# Side-chain edits in a minibinder against an MCBG-like protein

The target was an MCBG-like protein from Cytophagales, possibly represented here by a single domain.

Target sequence: MPDKIVEEQHYQNQDFTQQLLPVAEYDNCTFSNCIFSDADLTNCSFLECQFEQCNLSNAVLAKTAFKDVVFKQCKMMGLQFPDCNDFLLEMRFEDCQLDFSSFYQLNLKKTTFKNCSLKDADFTETDLSEAILADCNLKGAMFIHTNLEKADLRTATHYSIDPENNSLKKARFSLQGLPGLLGKYQIKIEK

Starting binder sequence: MVKITDKYRIIVEAEKEEEDSYRVTLRVIDLKTGELAFGLTESDVDEERAERIYEVFELLAESID

Predicted structure:
């Protein structure tokens, strides 16, 4: 329900832990160097917005909508994205810290993560088909019944993905990264 | 299975070692040097398990450019 629409605003250096961001639909807005740590973003909707150098760690995302949103250089630790309103969910992440965040059961088809830390992130039952995880650190990230069909992980590192419990058809991996798919096997690596 | 890319010849094989015992291998051979760049072996598995591992190694081979 968009009782209030906020368009083309540029928020800089705002601390939204003190003054809560009003519930509204934010259209084509930019948030630069803003603090949302532990902030309540319940029922906020973001359309074509950009967050750059923001701290959104542990923000509450209940029924929060992200439609065509870009996050650049953001600290986004421990976010529960499954709590979002996932209608038309579309996000891109560049240079973000997403450690301990959950993407459980989300449709993230064709989503791009570029140069992100995703340590201990939860991708259980996530649709990552055709996603790009470029230069991402995936140490401890959970891939359980994850759809990685046609996903590009050629530059991702530290992942552990069981090919018998995940969909890897036409997924791309580097030769150096293949051991991350083999944790359950007895590997005899030659040369 | 054999797959040839610009850089590699990739070979996935399953062979019977003895009664109900199979070996499944993936070998990645560098076409420029002729040397083994990467090799995987799983041994002493039954036929059903060997078929599943072979399918996994095929997926891995298809994932390499």
């Amino acid at each position: 329900m968009p009782d209030k629409i906020v368009e083309e605003q540029h928020y800089q250096n705002q601390d939204f832990t003190q003054q809560l961001l009003p519930v509204a639909e934010y259209d084509n807005c930019t948030f630069s160097n803003c603090i949302f740590s532990d902030a309540d973003l319940t029922n906020c909707s973001f359309l074509e917005c950009q967050f750059e150098q923001c701290n959104l760690s542990n923000a509450v995302l209940a029924k929060t909508a992200f439609k065509d949103v870009v996050f650049k250089q953001c600290k986004m630790m421990g976010l529960q994205f499954p709590d979002c309103n996932d209608f038309l969910l579309e996000m891109r992440f560049e240079d973000c810290q997403l450690d301990f965040s959950s993407f459980y059961q989300l449709n993230l088809k064709k989503t791009t993560f570029k140069n992100c830390s995703l340590k201990d992130a939860d991708f259980t039952e996530t649709d990552l088909s055709e996603a790009i995880l470029a230069d991402c650190n995936l140490k401890g990230a959970m891939f359980i019944h994850t759809n990685l069909e046609k996903a590009d992980l050629r530059t991702a590192t530290h992942y552990s993905i069981d090919p018998e419990n995940n969909s890897l058809k036409k997924a791309r991996f580097s030769l150096q990264g293949l051991p991350g798919l083999l944790g359950k096997y007895q590997i005899k690596i030659e040369k | 299975m054999v797959k040839i890319t610009d850089k590699y010849r990739i070979i996935v094989e399953a062979e019977k070692e003895e009664e109900d015992s199979y070996r499944v291998t993936l070998r990645v051979i560098d076409l420029k040097t002729g040397e083994l760049a990467f090799g995987l072996t799983e041994s002493d598995v039954d036929e059903e398990r060997a078929e599943r591992i072979y399918e996994v190694f095929e997926l891995l081979a298809e994932s390499i450019d």

All structures and binding effects described here are computed predictions that would have to be confirmed by experiment.

## The fourth strand and adjoining positions

L36E/E42V seemed, in the model, to diminish affinity relative to the starting design, which served as the reference. In that reference, binder Leu36 rested against target Glu190 from a loop, and Glu42, on the binder's fourth strand, hydrogen-bonded to the backbone of target Gln186. Glutamate at 36 may have brought like charges together, and a valine side chain cannot form a hydrogen bond. The design could not be placed reliably on the target, so both explanations remained inferences.

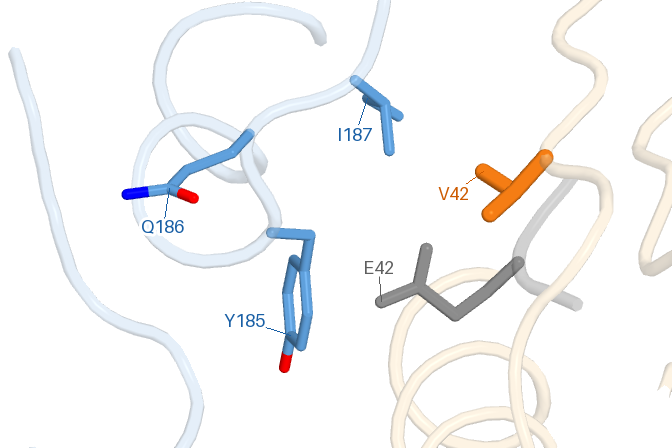
E42V near target Tyr185, Gln186 and Ile187, with the old side chain in gray, the new one in orange and target residues in blue. Dashes in these pictures mark polar contacts in a single prediction; only those that persist from model to model count as bonds in the text.

Per the model, binding after L36I/F57L moved downward. Isoleucine shifted the branch point of the binder side chain beside target Glu190, while leucine removed an aromatic ring from the binder's helix, where Phe57 had only grazed target Leu182. Both edits preserved hydrophobic character, yet no dependable binding mode emerged, and the old contacts offered little explanation.

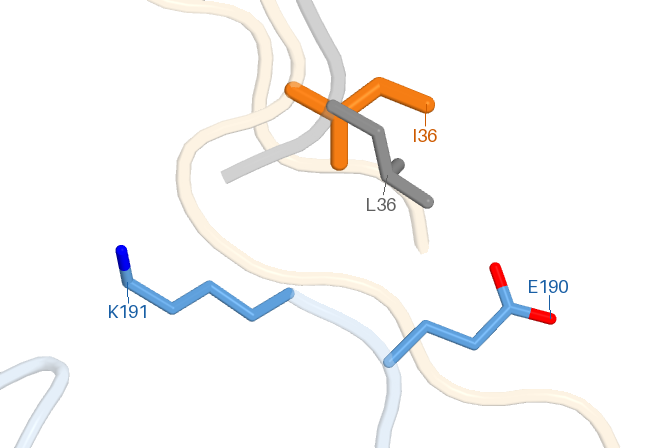
L36I beside target Glu190 and Lys191.

E42D/L60F was predicted to weaken binding. Aspartate kept the charge at binder position 42 but shortened its reach toward the backbone of target Gln186. On the helix, Leu60 had nestled against target Leu178 and Leu181, where a rigid phenyl ring may have been hard to accommodate. The modelled placement was uncertain, and the two effects could not be separated.

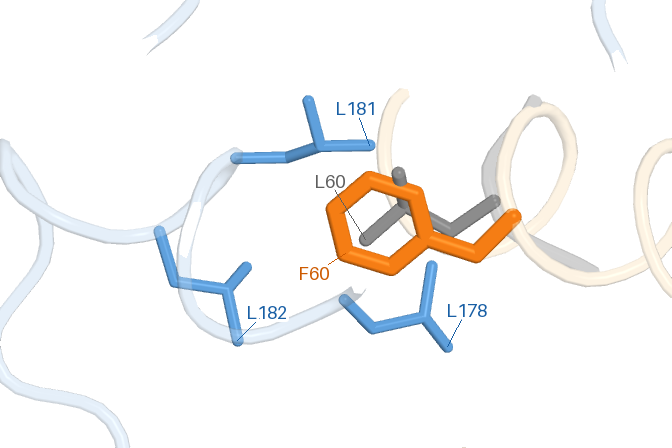
L60F with target Leu178, Leu181 and Leu182.

E35I/E42P appeared to lower the computed affinity. Isoleucine could not maintain the salt bridge from binder Glu35 to target Lys191. Proline gave up the side-chain hydrogen bond to target Gln186 and, lacking a backbone NH, may also have disturbed the binder's strand. This design likewise had no trustworthy pose.

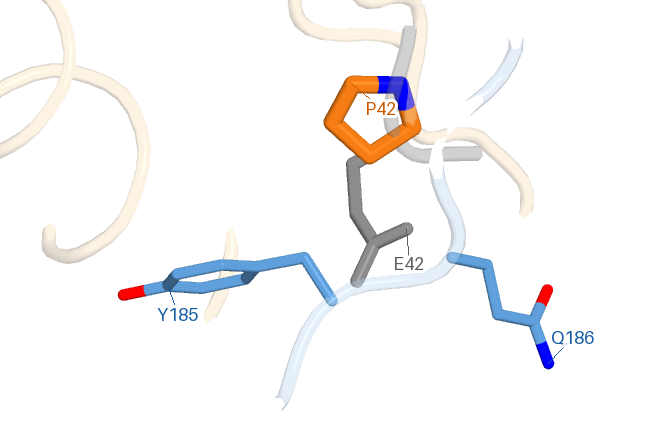
E42P, laid onto the reference's pose, near target Tyr185 and Gln186.

With F38L, modelled binding moved upward. Phe38, on the binder's fourth strand, had spanned target Leu175, Leu178, Pro179 and Ile189, whereas leucine retained only Leu175 and Leu178. Elsewhere, binder Leu60 gained contact with target Leu182, and binder Arg49 no longer sat close to the like charge of target Lys184. The smaller side chain may have let the binder settle more comfortably against the target. This design became the reference.

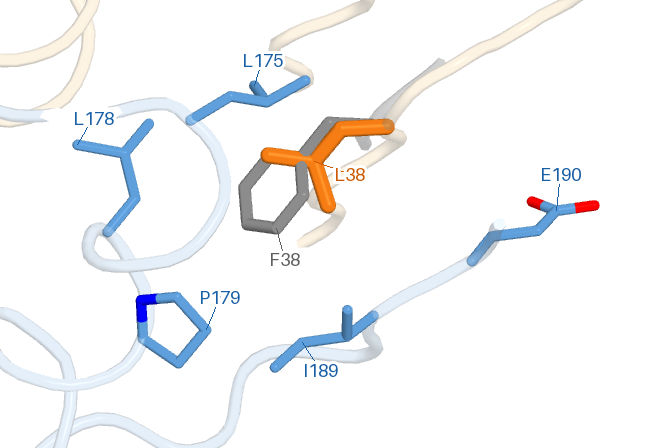
F38L among target Leu175, Leu178, Pro179, Ile189 and Glu190.

## The helix face and neighboring strands

F57Y weakened predicted binding. In the new reference, Phe57 of the binder's helix lay against target Ile187. Tyrosine made only glancing contact there, and binder Leu40 also lost its hold on Ile187. The added hydroxyl was probably a poor match for this nonpolar spot, loosening the packing around it.

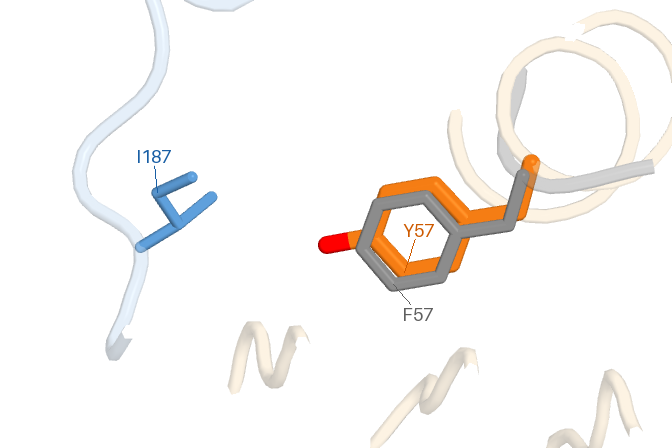
F57Y next to target Ile187.

E42F/V56T seemed to diminish the modelled affinity sharply. Binder Glu42 had by then been lying against target Ile187, and Val56, on the helix, against target Pro163, Glu164 and Tyr185. Phenylalanine added considerable bulk to the strand. Threonine resembles valine in shape, but it put a hydroxyl in place of a packing methyl group and is less favorable in helices. Either edit could have been responsible, and no reliable complex was obtained to distinguish them.

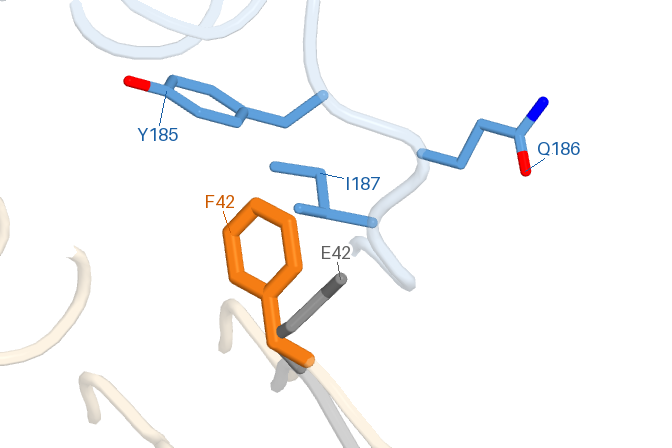
E42F near target Tyr185, Gln186 and Ile187.

According to the model, R49A/L59N shifted binding downward. On the binder's helix, Arg49 had formed a salt bridge with target Glu164 and leaned on Tyr185, while Leu59 met target Leu168. Alanine was too short for the former role, and asparagine offered a polar amide to a hydrophobic partner. These were plausible costs, although the design's position on the target was too uncertain to confirm them.

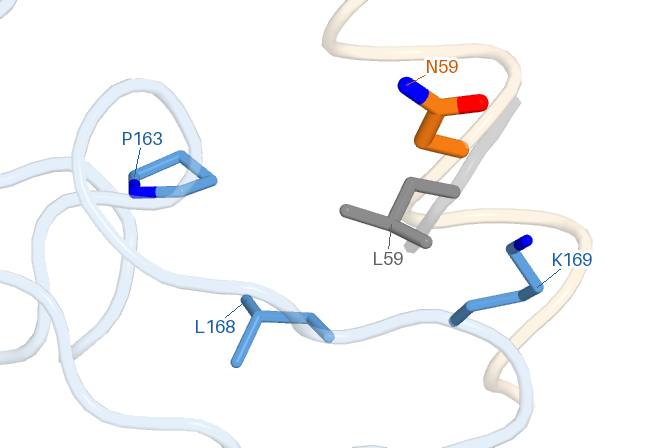
L59N with target Pro163, Leu168 and Lys169.

Y8R/L38Y was expected to weaken binding. Tyr8, on the binder's second strand, had covered target Leu175, which arginine scarcely reached. Tyrosine at 38 kept target Leu175 and Leu178 and recovered the contacts with Pro179 and Ile189 once made by phenylalanine. As before, the broader aromatic footprint accompanied the poorer prediction, although the loss of packing at position 8 could also have accounted for it.

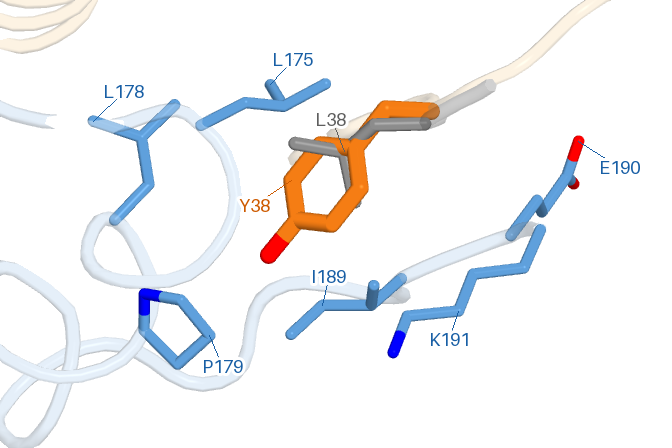
L38Y among target Leu175, Leu178, Pro179, Ile189, Glu190 and Lys191.

Y8W/E42S appeared to enhance the computed affinity. Tryptophan preserved the binder's contact with target Leu175 and offered it a larger nonpolar face. Serine only brushed target Gln186 and Ile187, where glutamate had packed against the latter, and binder Ile53 came into contact with target Tyr185. Better coverage of Leu175 or more room near position 42 might explain the gain, but neither edit was tested alone. Both were carried into the next reference.

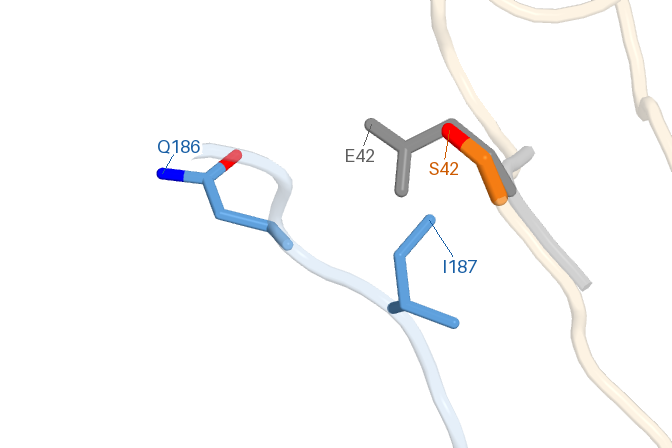
E42S beside target Gln186 and Ile187.

Per the model, binding after R52Y moved steeply downward. Arg52, on the binder's helix, had both lain along target Glu164 and formed a salt bridge with it. Tyrosine still touched Glu164 and reached target Tyr185, but it supplied no positive charge, and binder Val56 lost contact with Tyr185. Binder Arg49 picked up a salt bridge to Glu164 and packing on Tyr185, evidently without compensating. This single edit suggested that the charge at 52, the fit of Val56, or both were important.

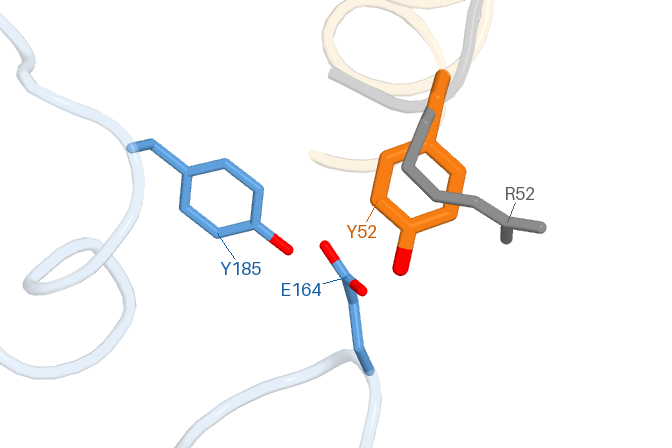
R52Y with target Glu164 and Tyr185.

W8D/A37D reduced predicted binding. Aspartate at binder position 8 had no persistent contact with the target, giving up tryptophan's cover of Leu175. Binder Ala37, on the fourth strand, had lightly touched target Leu175, Glu190 and Lys191, and aspartate kept only a faint contact with Lys191. Binder Leu38 also parted from target Leu178. Short, charged side chains were probably ill suited to the hydrophobic surface around Leu175.

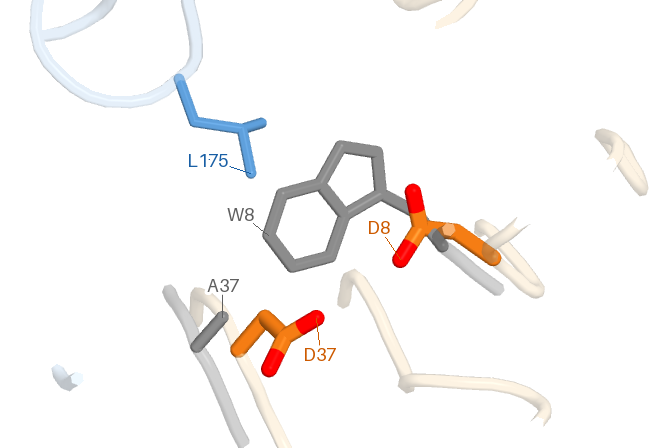
A37D and W8D near target Leu175.

R49E/I53L seemed to raise the modelled affinity. In the reference, binder Arg49 only skimmed target Lys184 and Tyr185, and glutamate had no lasting target contact. Leucine at 53 packed on Tyr185, as isoleucine had. The contacts thus explained little, though removing positive charge near Lys184 or using the more helix-favoring leucine could have helped. The pair was retained in the reference.

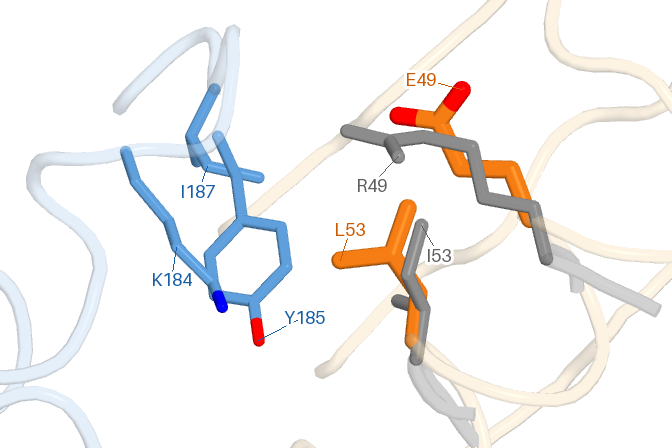
I53L and R49E with target Lys184, Tyr185 and Ile187.

## The hydrophobic contacts of strands and helix

After V28I/L59M, binding moved downward in the model. Isoleucine on the binder's third strand met target Leu175 just as valine had, and methionine on the helix preserved the contact with target Leu168. With the partners unchanged, the contacts did not account for the decline. Extra bulk at 28 or greater flexibility at 59 were possible causes.

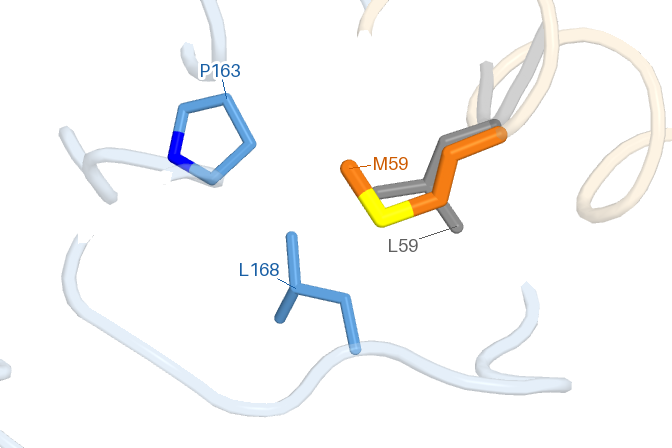
L59M beside target Pro163 and Leu168.

L26M/R27E improved predicted binding. Neither residue, both on the binder's third strand, had been in regular contact with the target. Methionine just reached target Leu178, glutamate stayed clear of the interface, and binder Phe57 lost a contact with target Leu182. These small shifts did not explain the gain, which may have arisen indirectly from the binder's own packing or charge. This design replaced the reference.

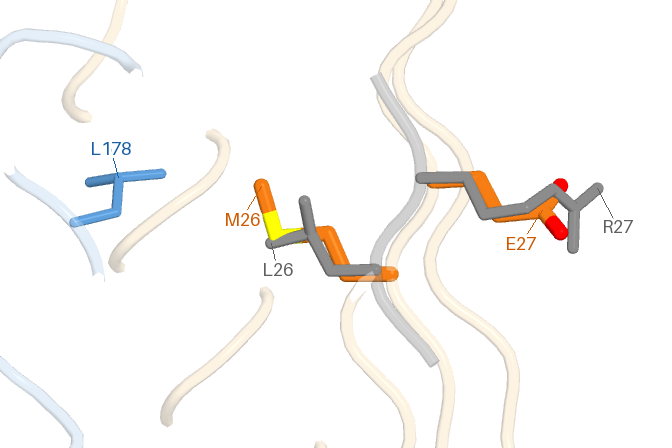
L26M and R27E near target Leu178.

L40F/L53D appeared to diminish the computed affinity. Leu40, on the binder's fourth strand, had sat among target Leu182, Ile187 and Ile189, and phenylalanine kept these while adding Leu178 and Pro179. Aspartate at 53, however, hardly touched target Tyr185, whereas leucine had packed on both Tyr185 and Ile187. Binder Phe57 regained target Leu182. Binder Arg52 traded its salt bridge to target Glu164 for simple packing on Glu164 and Tyr185, and Val56 lost contact with Glu164. A charge among nonpolar partners was a likely cost, but crowding by phenylalanine could not be excluded.

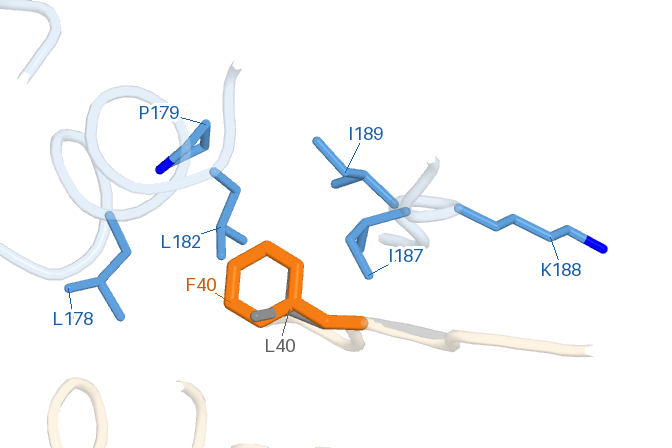
L40F among target Leu178, Pro179, Leu182, Ile187, Lys188 and Ile189.

L40D sent modelled binding far downward. Aspartate retained only target Ile187, relinquishing Leu182 and Ile189. The backbone hydrogen bond between binder Gly39 and target Glu190 disappeared, as did the packing of binder Leu53 on Ile187. A carboxylate in this hydrophobic cluster probably disrupted both the side-chain fit and the adjacent backbone pairing. The reference stood.

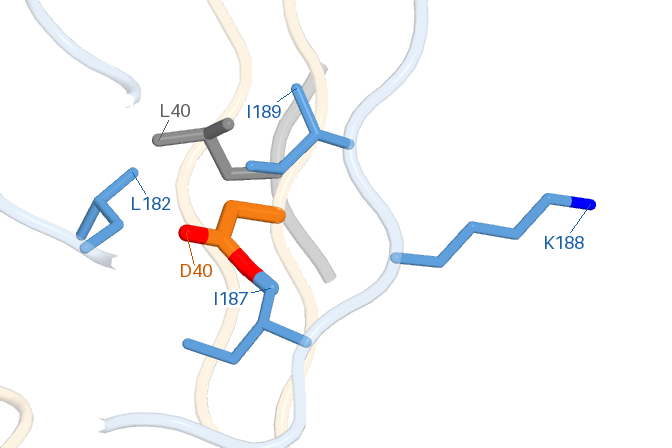
L40D with target Leu182, Ile187, Lys188 and Ile189.

## The interface as a whole

The best design carried Y8W/L26M/R27E/F38L/E42S/R49E/I53L. It was predicted to bind far better than the starting design, and its interface was modelled with confidence.

Final binder sequence: MVKITDKWRIIVEAEKEEEDSYRVTMEVIDLKTGELALGLTSSDVDEEEAERLYEVFELLAESID

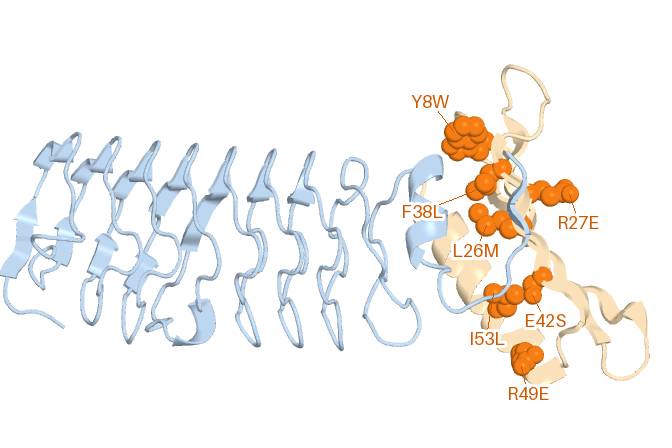
The final complex, with the target in pale blue, the binder in pale orange and the side chains that differ from the start as orange spheres.

The predictions favored a binder that paired its fourth strand with the target's, through backbone hydrogen bonds from Gly39 to target Glu190 and from Thr41 to target Lys188, and covered the adjacent hydrophobic surface. Binder Trp8, Val28, Leu38 and Ile64 enclosed target Leu175, with an aromatic residue favored at 8 and leucine preferred over phenylalanine at 38. Binder Leu40, Leu53, Phe57 and Leu60 supplied nonpolar side chains to the patch formed by target Leu178, Leu181, Leu182, Tyr185, Ile187 and Ile189. Binder Val56 rested on target Pro163, Glu164 and Tyr185, and Leu59 on target Leu168.

Around this core, the predictions favored arginine at binder position 52, opposite target Glu164, and accommodated a small serine at 42. Binder Ser63 hydrogen-bonded through its backbone to target Phe173, and Asp65 formed salt bridges with target Arg154 and Arg172, although neither position was varied. The clearest changes to avoid were a negative charge at 40, an added hydroxyl at 57 and tyrosine in place of Arg52. Paired edits also argued, less directly, against polar or charged residues at 8, 53, 56 and 59. Larger rings at 38 and 40 touched more of the target, but the designs carrying them were predicted to bind less well than their leucine counterparts.